Researcher: The target is 4-hydroxybenzoyl-CoA thioesterase from Planctomycetota: MNHRFHTTKRVEFSDTDMAGIVHFSNYFRYMEIAEHDFFRSLGLSVVMDHEGNTISWPRVKCSFEYKQPIRFEQIIDIYIDIEHIGKKSLKYVAYLKHNEQIMAIGHSTIVCCSYDKDGLKSIEIPQHFRECFSQ

The starting minibinder is: STEPIEEFKKALAEMEKEADEIISDEEDKEEVKEIVKFALSMLNIIIDHAEEMEDDDDFDDDDEEEVIEFAQNKFEEAVEEIRAIVKRNQ

The predicted pose of the binder on its target:
Amino acid sequence: MNHRFHTTKRVEFSDTDMAGIVHFSNYFRYMEIAEHDFFRSLGLSVVMDHEGNTISWPRVKCSFEYKQPIRFEQIIDIYIDIEHIGKKSLKYVAYLKHNEQIMAIGHSTIVCCSYDKDGLKSIEIPQHFRECFSQ
Amino acid sequence: STEPIEEFKKALAEMEKEADEIISDEEDKEEVKEIVKFALSMLNIIIDHAEEMEDDDDFDDDDEEEVIEFAQNKFEEAVEEIRAIVKRNQ
């Protein structure tokens, strides 16, 4: 399977309930970890200076489809594929797998923003980022 | 439609005014202002995104509902923080 990006996460005890099953809120944390790793793999960061501006990527949408429970001590393979590169946004899917089985599928949309005097403001994705996402 | 998100923005503005009248501590007044400013920025980003996606065919009714729910969560987080500050000034 050819995915855009791959990383891993070991399930920690604090991620689980008393039955050793990962609490649903931690699925979003796992996707966020993979998102940060993905940006790092491109030489980027989800918060960084670029051409005199501080660029960040607030999330505006996310969801999960839960297939199988994830348990303490499992090492989860997290695959990211880019679904769409918009004018100001990046939409991606995250596959959380264990032993080649899909355990959950996450979808996320993040928006390219800069800081200004009035707070965060959405901007068009700078060409450098767009080239990195497009290869 | 992003109209539900515009209602969250209006509610935050009203809540800021009410909090400013109750809070006597100047640092707490500034904290509330910063919470509201950040929440409004996030809600504006979400509205802008939803409007952009409606033009691009990538945005369906399920996407709209999820975006509104995400905005509601951001609104509720801000409300909770503001209420905590108001409570400690009473």
């Amino acid at each position: 399977m050819n995915h855009r990006f791959h990383t891993t996460k070991r399930v920690e005890f604090s991620d689980t309930d008393m039955a050793g099953i990962v609490h649903f809120s931690n699925y979003f944390r796992y996707m966020e970890i993979a998102e940060h790793d993905f940006f790092r793999s491109l030489g980027l960061s989800v918060v960084m200076d670029h051409e005199g501006n501080t660029i960040s990527w607030p999330r505006v949408k996310c969801s999960f489809e839960y297939k199988q429970p994830i348990r303490f001590e499992q090492i989860i393979d997290i695959y990211i594929d880019i679904e769409h590169i918009g004018k100001k946004s990046l939409k991606y899917v995250a596959y959380l797998k264990h032993n080649e089985q899909i355990m959950a599928i996450g979808h996320s949309t993040i928006v390219c923003c800069s800081y200004d005097k009035d707070g965060l403001k959405s901007i068009e994705i700078p060409q450098h980022f767009r080239e990195c996402f497009s290869q | 439609s992003t109209e539900p998100i515009e209602e969250f923005k209006k509610a935050l503005a009203e809540m800021e005014k009410e909090a400013d009248e109750i809070i006597s501590d100047e640092e707490d007044k500034e904290e509330v202002k910063e919470i509201v400013k950040f929440a409004l920025s996030m809600l504006n980003i979400i509205i802008d995104h939803a409007e952009e996606m409606e033009d691009d065919d990538d945005f369906d009714d399920d996407d709209e509902e999820e975006v509104i729910e995400f905005a509601q969560n951001k609104f509720e987080e801000a409300v909770e923080e503001i209420r905590a500050i108001v409570k400690r000034n009473q």

Modeller: Every structure and binding outcome here is predicted, and none is measured.

Researcher: If we introduce I45V in helix 2, should we expect the binder to improve?

Modeller: Yes, an improvement is expected. The binder's I45 rests against target V111, C113 and L120. Valine keeps those contacts and adds target K121 and S122. Binder F38 also gains target Y115, while binder S41 meets target G119 and hydrogen-bonds to the L120 backbone. Valine is still hydrophobic but one carbon smaller, which may let the helix settle closer. This design becomes the parent sequence.

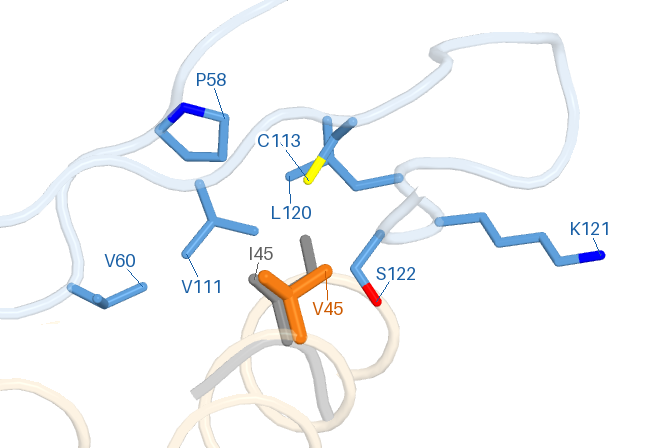
I45V is shown with the old side chain in gray, the new one in orange, and target residues including V111, C113 and L120 in blue. Dashes in these pictures mark polar contacts in a single prediction; the text counts only contacts that most of the models share.

Researcher: Should I expect F38Y to leave binding intact, or change it?

Modeller: It is predicted to leave it intact. Either ring at this helix 2 position lies against target Y115 and L120, and the added hydroxyl finds no new partner. The parent sequence keeps F38.

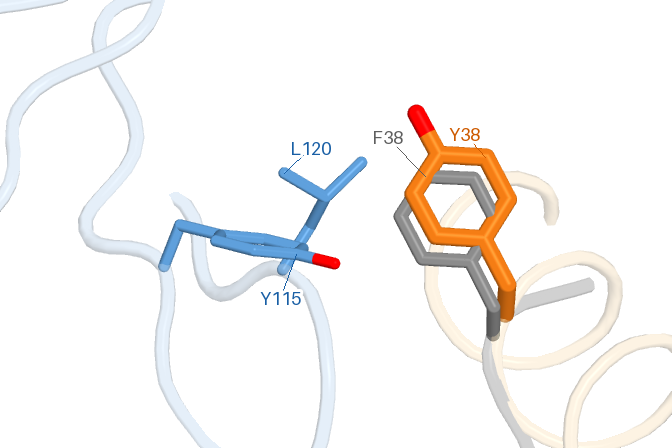
F38Y is shown beside target Y115 and L120.

Researcher: I need a binder at least as good as the parent sequence. Does K37Q clear that bar?

Modeller: No, it is predicted to fall short. Binder K37, in helix 2, touches target D118 and hydrogen-bonds to the backbone of target K117. Glutamine keeps the D118 contact but loses the hydrogen bond, along with a positive charge beside an acidic residue. Those losses seem to outweigh a new contact between binder V67 and target K61, so K37 stays.

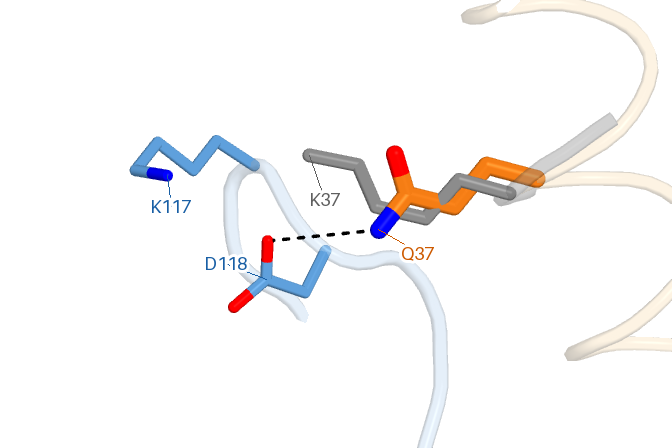
K37Q is shown beside target K117 and D118.

Researcher: I'm thinking about V45T for the binder. Is it worth it?

Modeller: Probably not; binding is predicted to fall sharply. Valine sits among target V111, C113, L120, K121 and S122, but with threonine the binder cannot be placed reliably, so there are no new contacts to read. The two side chains have similar shapes, which suggests that the trouble is a hydroxyl on a largely hydrophobic patch. V45 stays.

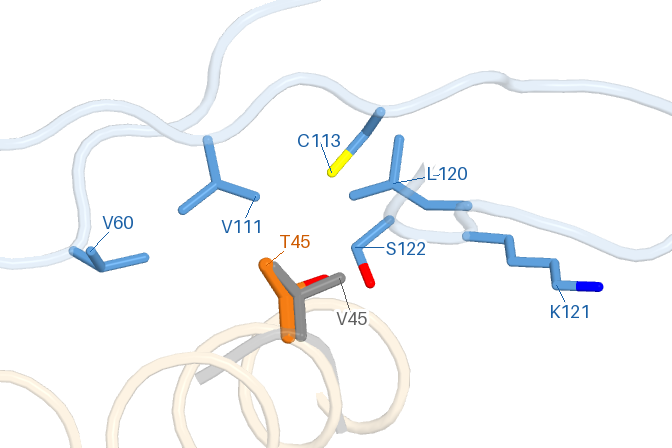
V45T is shown with target residues including V111, C113 and L120.

Researcher: Would V45H be expected to improve the binder?

Modeller: No, expect a large decline. This design also has no trustworthy bound arrangement. Histidine is bulkier and more polar than valine, and either property could suit target V111, C113 and L120 poorly. We keep valine.

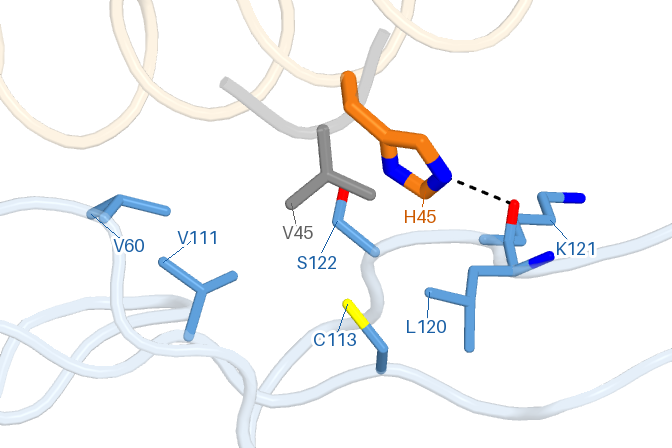
V45H is shown with target residues including V111, C113 and L120.

Researcher: Does H49F leave binding as it is, or change it?

Modeller: It changes predicted binding for the better. Binder H49, one turn along helix 2 from V45, contacts target V60 and V111. Phenylalanine keeps both and also reaches target S89 and T109, while binder V67 gains contact with target K61. A larger, nonpolar ring probably covers this strand surface more fully. H49F joins I45V in the parent sequence.

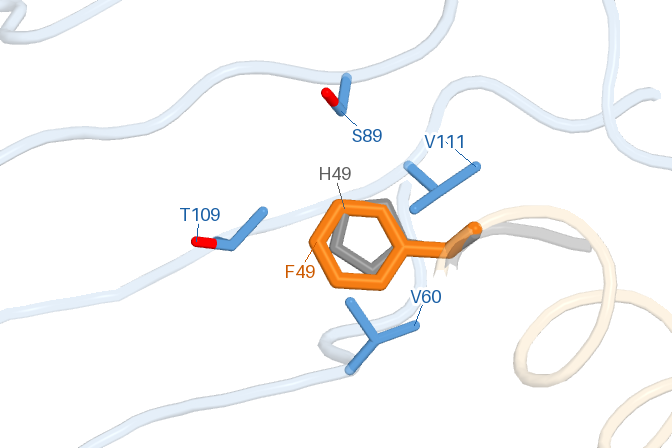
H49F is shown with target V60, S89, T109 and V111.

Researcher: Is the F70T design at least as good as that parent sequence?

Modeller: Yes, and it is predicted to surpass it. Binder F70, in helix 3, lies across target R59, V60, K61 and C62. Threonine touches only V60, but also hydrogen-bonds to its backbone. A strand's unpaired backbone groups can make good partners for a hydroxyl, so that bond may be worth more here than the ring's broad contact. F70T is carried forward.

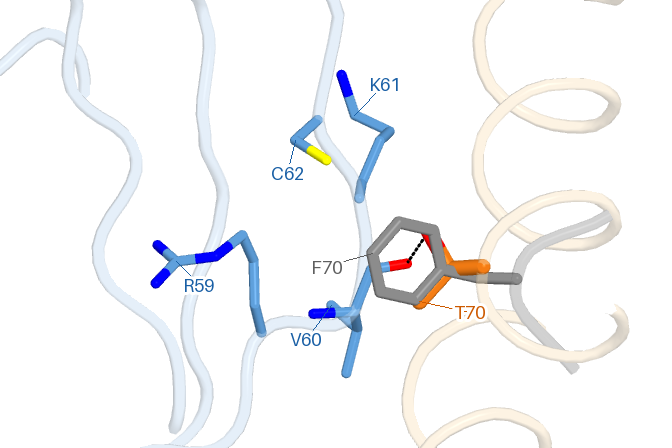
F70T is shown with target R59, V60, K61 and C62.

Researcher: What about D60T in the binder? Is it worth making?

Modeller: Not for binding; no change is expected. This position is in a binder loop, and neither aspartate nor threonine makes lasting contact with the target. The parent sequence is unchanged.

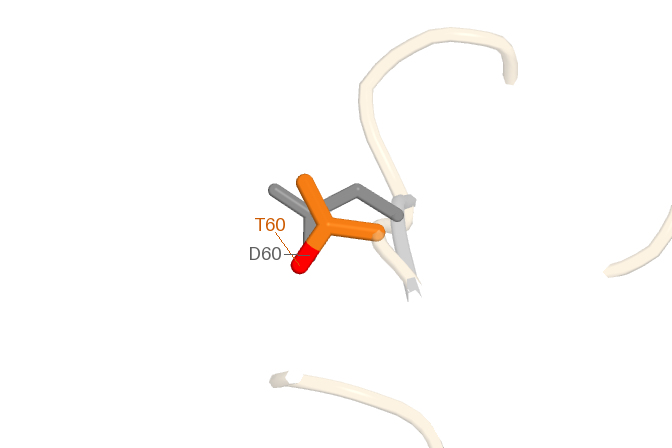
D60T is shown with no target residue near enough to draw.

Researcher: If we introduce V67S, should we expect an improvement?

Modeller: No, expect a decline. Binder V67, in helix 3, leans on target K61, whereas serine only grazes target V60 and K61. Elsewhere, binder F49 gains target K61 and binder V45 loses target K121. Lysine's long hydrocarbon stem offers a nonpolar surface, which a small polar residue probably covers less well. V67 stays.

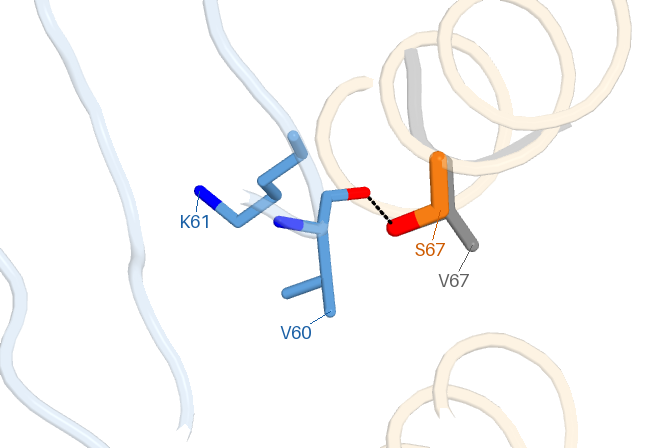
V67S is shown beside target V60 and K61.

Researcher: Now that the parent sequence carries H49F and F70T, should F38Y change binding?

Modeller: It is again expected to leave it intact. Both rings still contact target Y115 and L120, so the hydroxyl appears to be tolerated without adding anything. We keep F38.

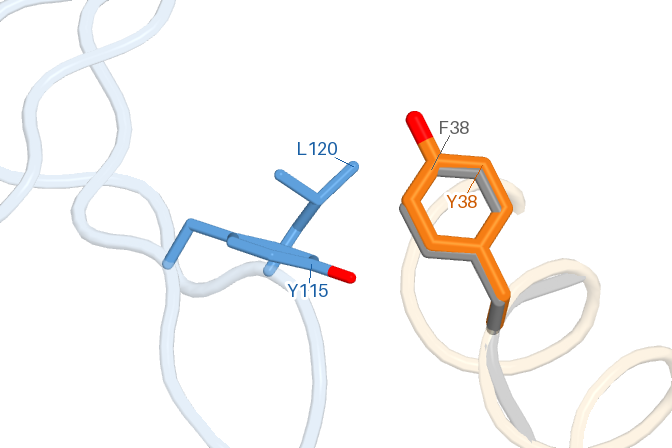
F38Y is shown with target Y115 and L120.

Researcher: I need to at least match the parent sequence. Does F49I do that?

Modeller: No, its predicted binding falls short. Binder F49 spans target V60, S89, T109 and V111, while isoleucine reaches only V111. Binder I46 also loses target V60, and binder V67 loses target K61. Binder E52 gains hydrogen bonds to target S89 and the backbones of K87 and K88, but these apparently do not compensate. The position seems to need the ring's reach as well as hydrophobicity, and F49 stays.

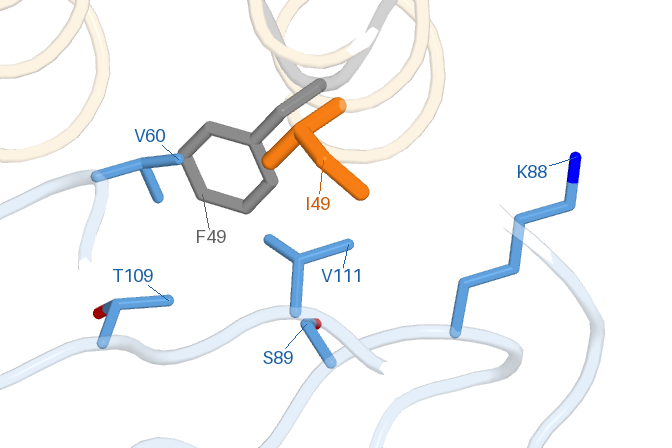
F49I is shown with target residues including V60, S89, T109 and V111.

Researcher: Is V45T worth trying on the current parent sequence?

Modeller: Probably not; a large fall in binding is predicted here too. Valine contacts target V111, C113, L120 and K121, while threonine holds only V111 and C113. Binder T70 also loses its hydrogen bond to the target V60 backbone. This fits the idea that a polar group at position 45 unsettles the wider interface. We keep V45.

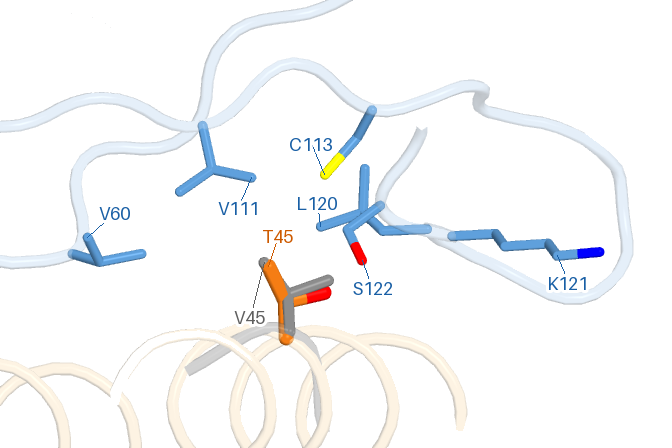
V45T is shown with target residues including V111, C113, L120 and K121.

Researcher: Should we expect V45W to improve the binder?

Modeller: No, expect a steep decline. No dependable complex emerges to compare with valine's contacts at target V111, C113, L120 and K121. Tryptophan is largely hydrophobic, so size is the likely problem, consistent with valine being favored over isoleucine. The parent sequence is unchanged.

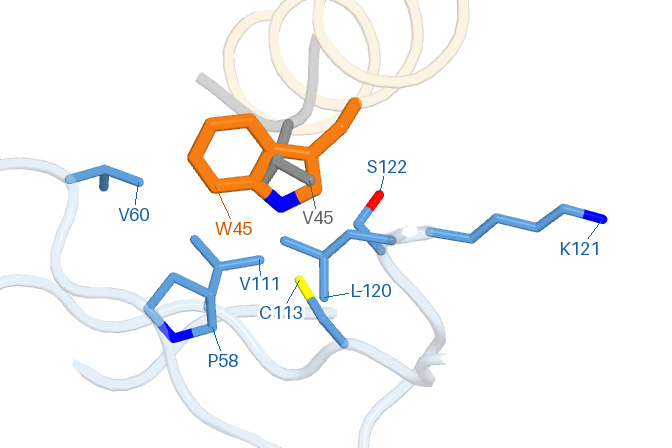
V45W is shown with target residues including P58, V111, C113 and L120.

Researcher: Would E66V leave binding intact, or change it?

Modeller: It is predicted to change it for the worse. Binder E66, in helix 3, contacts target K61 and S63 and forms a salt bridge with that lysine. Valine still touches K61 but loses both S63 and the charge pairing, which probably explains the decline. E66 stays.

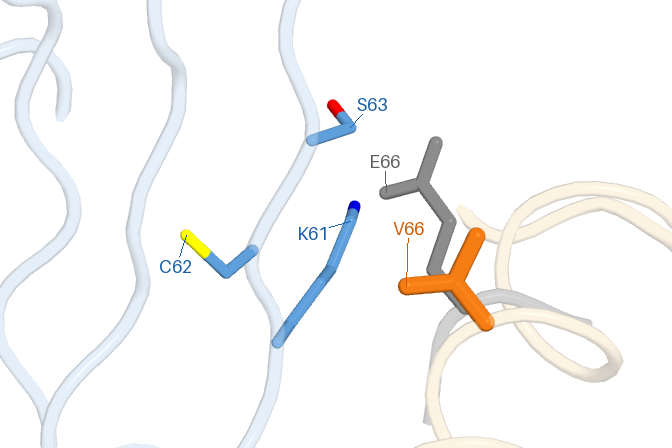
E66V is shown beside target K61, C62 and S63.

Researcher: Does the F59Y design clear the bar set by the parent sequence?

Modeller: Yes, it is predicted to match it. F59, in a binder loop, only brushes target K61, and tyrosine has no consistent target contact, so there seems little to lose. With no gain either, we keep F59.

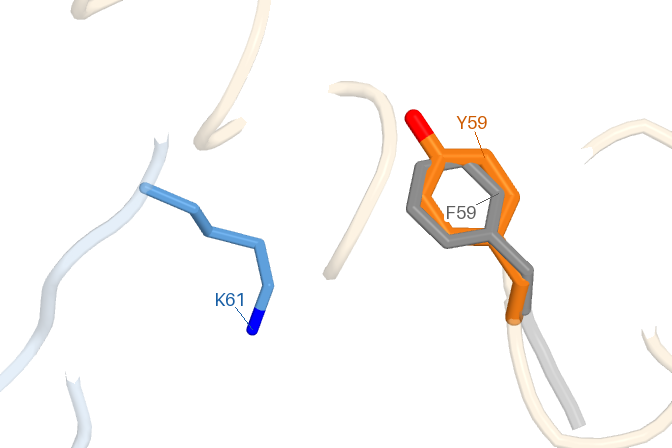
F59Y is shown with target K61.

Researcher: I'm considering D48A. Is it worth it?

Modeller: Probably not; binding is predicted to fall. In the parent sequence, D48 of helix 2 makes only glancing contact with target S122, and alanine makes none that persists. Those contacts do not explain the decline. D48 forms a salt bridge with target K88 in the starting design, so its charge might still matter. D48 stays.

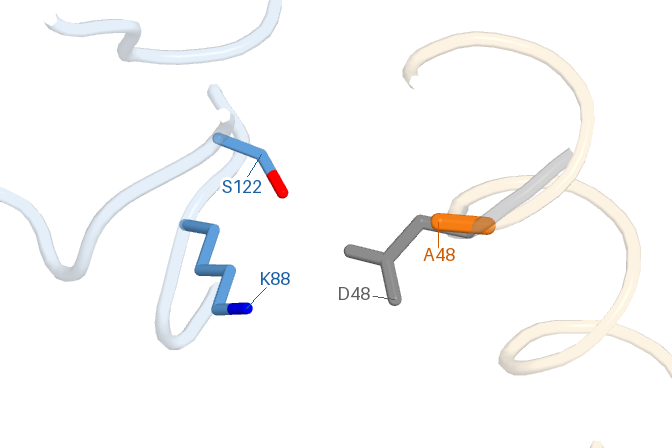
D48A is shown with target K88 and S122.

Researcher: Which design comes out best overall?

Modeller: The one carrying I45V, H49F and F70T. It is predicted to be far better than the start, and its interface is modelled with confidence. Its sequence is: STEPIEEFKKALAEMEKEADEIISDEEDKEEVKEIVKFALSMLNVIIDFAEEMEDDDDFDDDDEEEVIETAQNKFEEAVEEIRAIVKRNQ

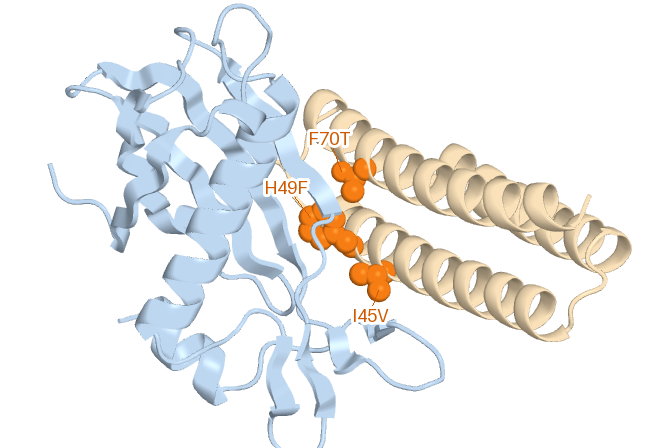
The whole final complex is shown with the target in pale blue, the binder in pale orange, and the side chains changed by I45V, H49F and F70T as orange spheres.

Researcher: What does this target want from a binder?

Modeller: The predictions favor a closely fitted hydrophobic face on binder helix 2. Position 45 is the most sensitive of those tried, and does best with a small nonpolar valine against target V111, C113 and L120. Position 49 does best with phenylalanine spread over target V60, S89, T109 and V111, while position 38 accepts phenylalanine or tyrosine. Binder K37 and S41 add hydrogen bonds to the target backbone, and binder M42 and I46 extend the nonpolar face, though S41, M42 and I46 are untested by mutation.

On helix 3, the predictions favor threonine at position 70, bonding to the target V60 backbone. They also favor meeting target K61 with both a nonpolar valine at 67 and an acidic glutamate at 66. Binder D63, also untested, forms a salt bridge with the same lysine.

Above all, they argue against polar or bulky side chains at binder position 45. They also disfavor giving up the ring at 49, putting serine at 67, or removing charges through K37Q, D48A or E66V. The mutations tried at binder loop positions 59 and 60 make no meaningful predicted difference.